Q: The target is a T6SS immunity protein Tdi1 C-terminal domain-containing protein from Alphaproteobacteria: MTVTPAMLGASQALRDMLWPFEFTVTDNQSHGPVWIDVTALQPFEVVGQNGSGGVFALVGDIKHVLHLTSEGQAGIVAASLQEFLELVVEHPWWEQIASGCDGDLAAMRAMLDDEGADLDADAIDNDPAIETNRPLLQQQLGLGIPADPFGLLHHALVTLGAAYDLRDLDGQPMEPLFAA

The starting minibinder is: MDLIRAGYPLPGPFRDSVNPEELRSLSLEEQLERYIEILREHGLDDEFLERYRSYYRRVINFIERRERR

In silico complex, binder last:
């Protein structure tokens, strides 16, 4: 089974379960402003938002996941919605690791190895629903646990991202996500 | 600690509403509350501000955990 935007949109229970993971399900009609030129990114389908006003969208026929931050940074973060949700549900602090390590692959892997369990405990202390909802989401959406989540993230940022010329509404190159 | 350098940006439309140097003397929680005040003054409603605070509470917790090491 492969996760689709329609599956998420059809289930209030799934949307409620995803909230603690900073993935608010949304669509092209219900999101805030998108400050990127989407002409070269078609088809462009918004699928989620986070609490900072960042946006997650599927881009192109291949449906890579693009993340747009509220600061105007942009980058490809996953090869598919499925891959992205596998990262986010198992490692809800993924964005803090990536940002804190400036997207450096070795640094992100080391931080996961050295601090991942403690970061997860802190996340659960902040919102206990993470512990309850994670296995339910993994079961109901068929999410696996990636063996090398930051290797996948780095590959998306650097290798998959190389296929895109991301520009703001004034035609200027977007700032790269996580300095990657 | 400078929240802007630690990844505490205002949403894009409001990025120029604050001078980063003025924030440098504030604690992380004070910086967050200053951002909340700015966003509220620009008309963002309580639902958005609650989500914004929740998101940045995780960022503050992450930074504080690293500092306790």

Where do they meet?

A: The binder's helix 3 runs from target W19 and E22, past Q96 and I97, to acidic E115, D118 and D122. An early binder loop meets target W35, S70 and E71. All structures and binding effects here are computed, not measured.

Q: The first step pairs R66->E, in helix 3, with R69->E just beyond. The arginines rest against target M111 and E115 respectively, R69 forming a salt bridge. What happens?

A: The variant is predicted to bind more weakly, with no reliable placement. The acidic patch may repel the glutamates, but their effects cannot be separated.

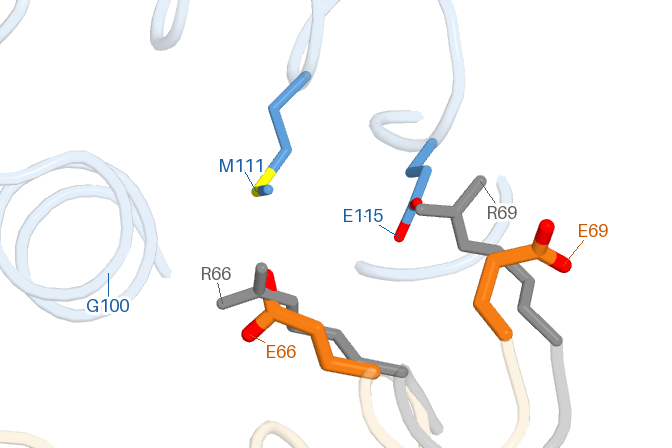
R66->E and R69->E, overlaid on the earlier pose near M111 and E115, with old side chains gray, new ones orange and target residues blue. Each close-up shows one of several predicted models, with close polar atoms joined by dashes; the text follows the consensus of the predictions, so the two can differ.

Q: What about G12->I? This loop glycine makes a backbone hydrogen bond with target S70.

A: Tighter binding is predicted, making this the baseline. Isoleucine keeps that bond and adds contact with target W35 and E71, while binder P11 meets S70. The branched side chain probably covers surface that glycine leaves bare.

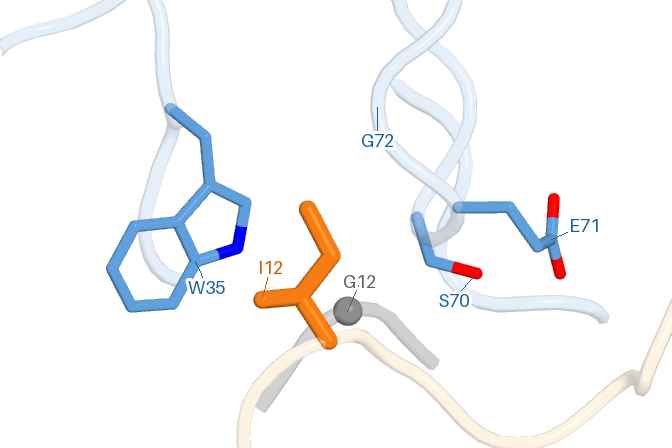
G12->I with target W35, S70 and E71.

Q: Y55, in helix 3, lies against target E22, N50, G51 and S52 and hydrogen-bonds to E95. How does Y55->H fare?

A: It is predicted to bind much more weakly, and its position is uncertain. Histidine may be too short to both fill the site and reach E95.

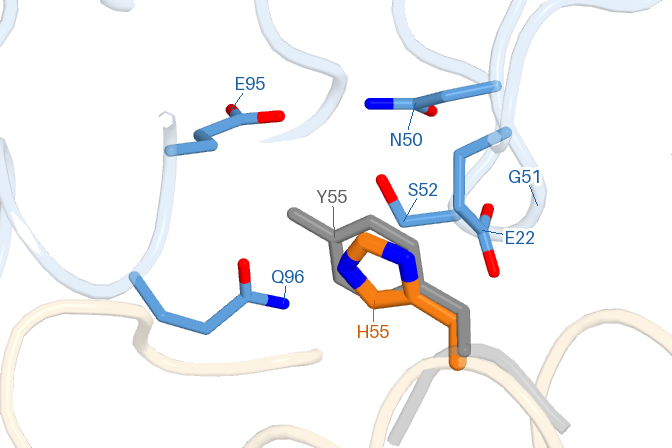
Y55->H with target E22, N50, G51, S52 and E95.

Q: And P9->G, where the loop proline only grazes target E71?

A: This is predicted to bind more tightly and joins the baseline. Glycine also just brushes E71, so contacts don't explain the gain.

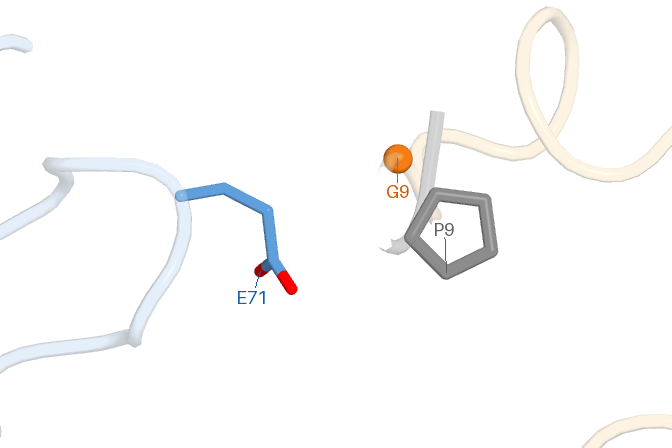
P9->G beside target E71.

Q: R65, in helix 3, forms salt bridges with target E115 and D122 and leans on D118. What does R65->N do?

A: Predicted binding is much weaker. Asparagine hydrogen-bonds to D122, but the salt bridges vanish, as does binder F62's contact with target M111. This patch probably favors a long, positive side chain.

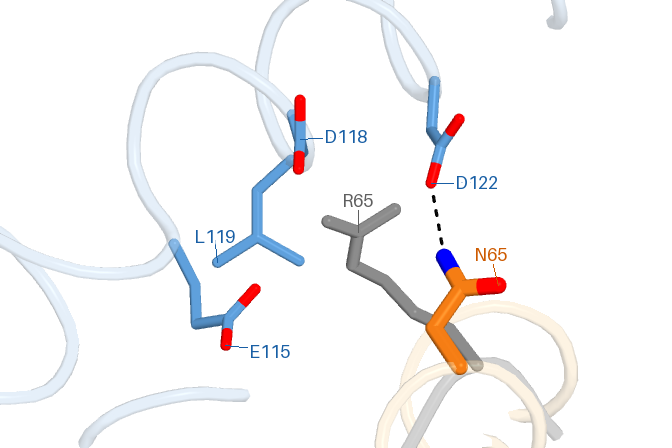
R65->N with target E115, D118 and D122.

Q: Next is F62->N. This helix 3 ring nestles among target Q96, I97, M111 and L119.

A: The design is predicted to bind much more weakly and has no dependable pose. A small polar amide likely suits this largely hydrophobic pocket poorly.

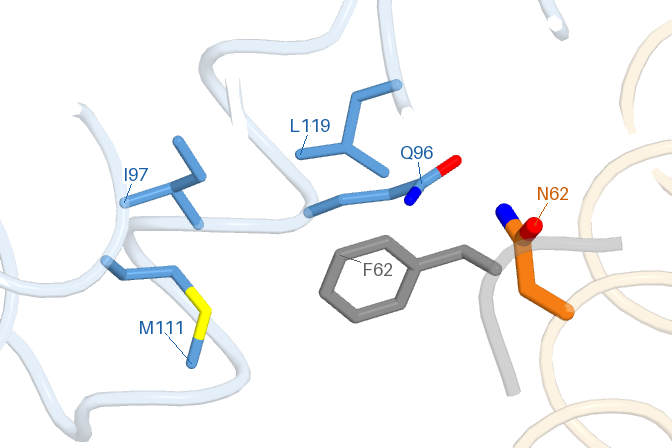
F62->N with target Q96, I97, M111 and L119.

Q: In the baseline, R66 touches target M111 and pairs with E115. What follows from R66->Y?

A: Binding is predicted to tighten, so the mutation is carried forward. Tyrosine lies against target E115 and L119, hydrogen-bonding to D122 and the backbones of D118 and L119. Binder R58 and N61 gain contacts too. Together these may outweigh the lost salt bridge.

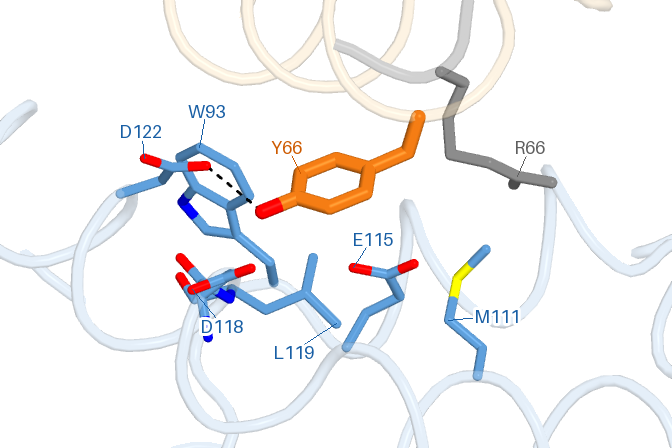
R66->Y with target M111, E115, D118, L119 and D122.

Q: F62 now touches target W93 as well. What about F62->W?

A: Predicted binding is about the same, and phenylalanine stays. Tryptophan meets the same residues, suggesting the pocket accepts a larger aromatic without rewarding it.

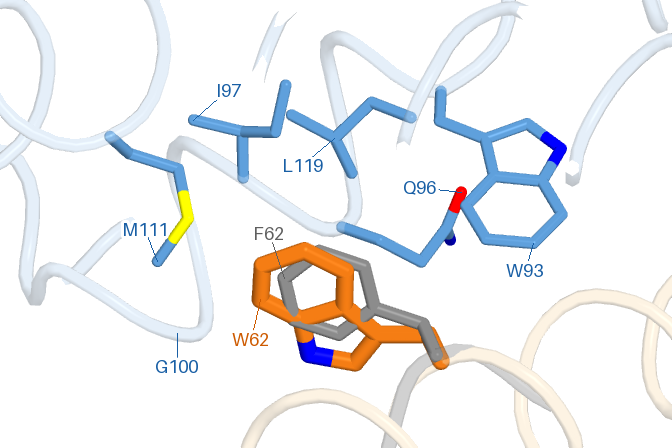
F62->W with target W93, Q96, I97, M111 and L119.

Q: Another step combines F62->H, in that pocket, with R65->K, where arginine currently pairs with target D122.

A: The pair is predicted to bind much more weakly. Lysine keeps the salt bridge, but histidine contacts only target Q96, and binder R58 loses contacts. Poorer pocket filling is a plausible cause, though neither mutation is isolated.

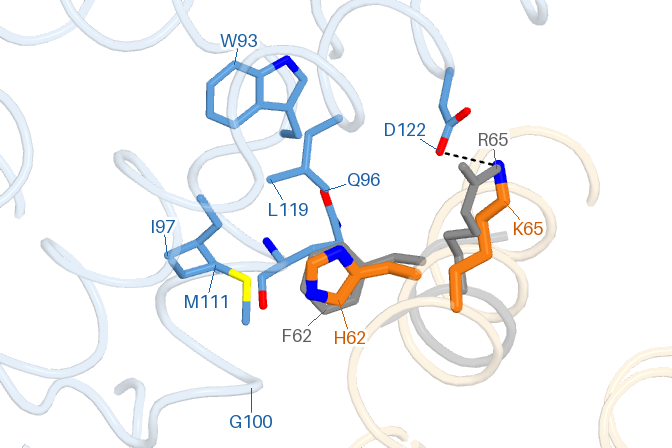
F62->H and R65->K with target Q96, I97, M111, L119 and D122.

Q: And F62->V at the same pocket, together with E67->D? E67, also in helix 3, skims target Q96 and G100.

A: Much weaker binding is predicted. Valine retains target Q96, I97 and L119 but misses W93 and M111, while aspartate makes no lasting contact. Binder R58 also loses its hydrogen bonds to the target backbone. Valine may be too small, but either mutation could contribute.

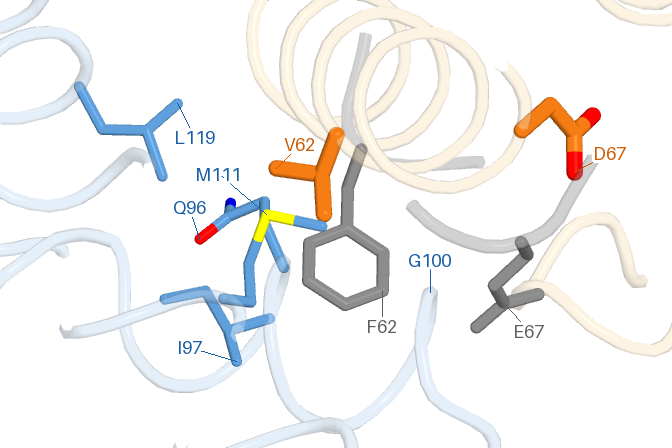
F62->V and E67->D near target Q96, I97 and L119, with the old binder overlaid on the new pose.

Q: Y55 still sits against target E22 and N50 through S52, now hydrogen-bonding to both E95 and Q96. How does Y55->W compare?

A: It is predicted to bind much more weakly. Tryptophan covers the same surface and touches E95, but makes neither hydrogen bond. Ring contact alone appears insufficient.

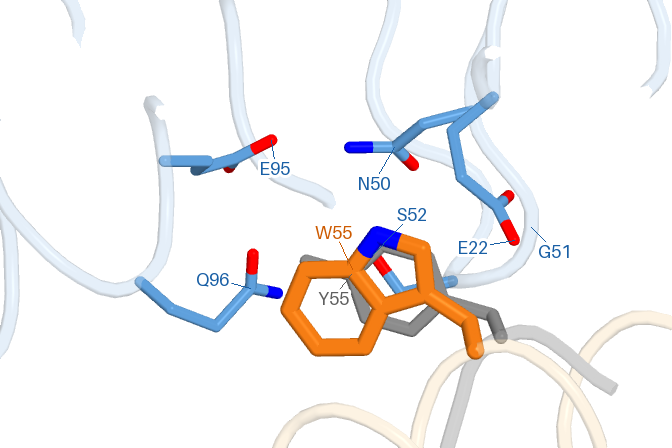
Y55->W with target E22, N50, G51, S52, E95 and Q96.

Q: What about Y55->T, replacing that same tyrosine?

A: Predicted binding is weaker, though the drop is smaller than with histidine or tryptophan. Threonine hydrogen-bonds to target E22 and touches G51, but cannot reach E95 or Q96. Tyrosine's hydroxyl at the tip of a ring seems to fit best. Why threonine costs less is unclear.

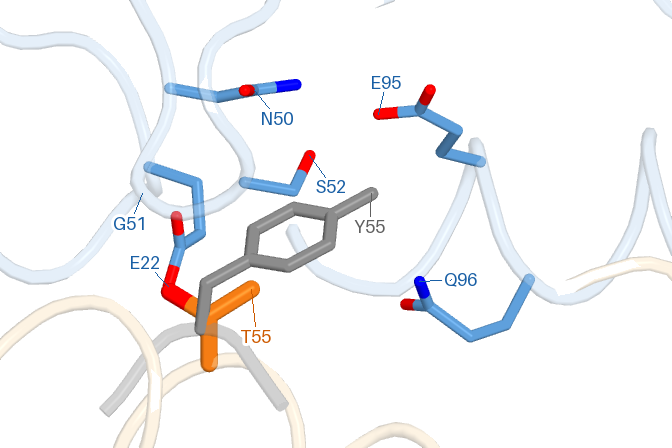
Y55->T with target E22, G51, E95 and Q96.

Q: Now S54->Y comes with Y66->R. S54, in helix 3, hardly reaches target E22, while Y66 holds its contacts with E115, D118, L119 and D122.

A: This combination is predicted to bind more tightly and becomes the baseline. Y54 lies against target W19, P20 and D127, hydrogen-bonding to D127 and the P20 backbone. R66 touches target M111 and hydrogen-bonds to the G100 backbone. Since R66 alone was less favorable earlier, Y54's new foothold probably supplies the gain, though it is not tested separately.

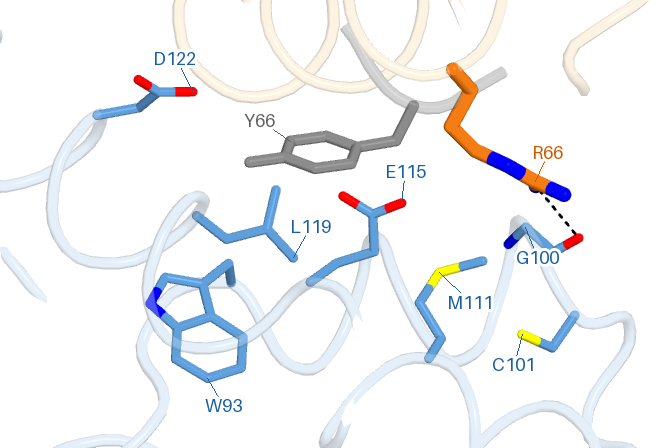
Y66->R with target G100, M111, E115, L119 and D122.

Q: What does R66->S do to those M111 and G100 contacts?

A: Predicted binding is essentially unchanged, and arginine stays. Serine makes no persistent target contact, so arginine's contacts apparently add little here.

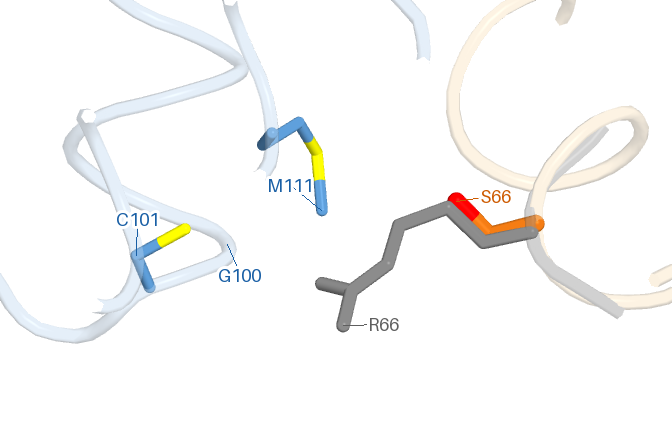
R66->S with target G100 and M111.

Q: And Y52->R with Y54->R? Y52, in helix 3, rests against target S52, and Y54 against W19, P20 and D127.

A: The variant is predicted to bind much more weakly. R52 gains a salt bridge with target E71, and R54 with E22 and D127. However, position 54 loses P20, and binder R58 loses target P92 and W93. The new charge pairs apparently cannot replace the lost packing, though neither mutation can be singled out.

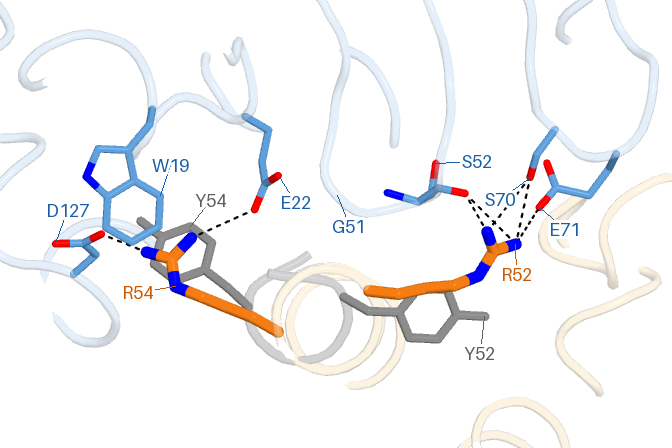
Y52->R and Y54->R with target W19, E22, S52, E71 and D127.

Q: Which design is best overall?

A: It carries P9->G, G12->I and S54->Y, with R66 restored: MDLIRAGYGLPIPFRDSVNPEELRSLSLEEQLERYIEILREHGLDDEFLERYRYYYRRVINFIERRERR

It is predicted to bind much more tightly than the start, with a confidently modelled interface.

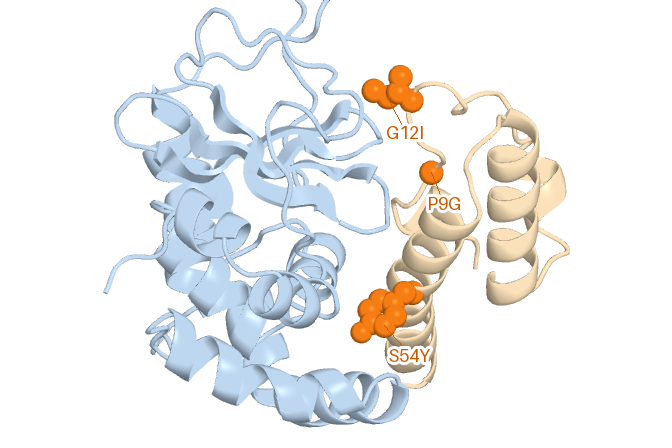
The final complex, with the target pale blue, the binder pale orange and changed side chains as orange spheres.

Q: What does this target want from a binder?

A: The predictions favor a helix anchored by Y55, with its hydroxyl at target E95, a large hydrophobic aromatic at 62 beside target I97, M111 and L119, and R65 at the acidic patch. They also favor tyrosine at 54 against target W19 and P20, isoleucine at 12 against target W35, and glycine at 9. Position 66 is more forgiving. They disfavor replacing Y55, small or polar residues at 62, asparagine at 65, paired glutamates at 66 and 69, and trading both Y52 and Y54 for arginine.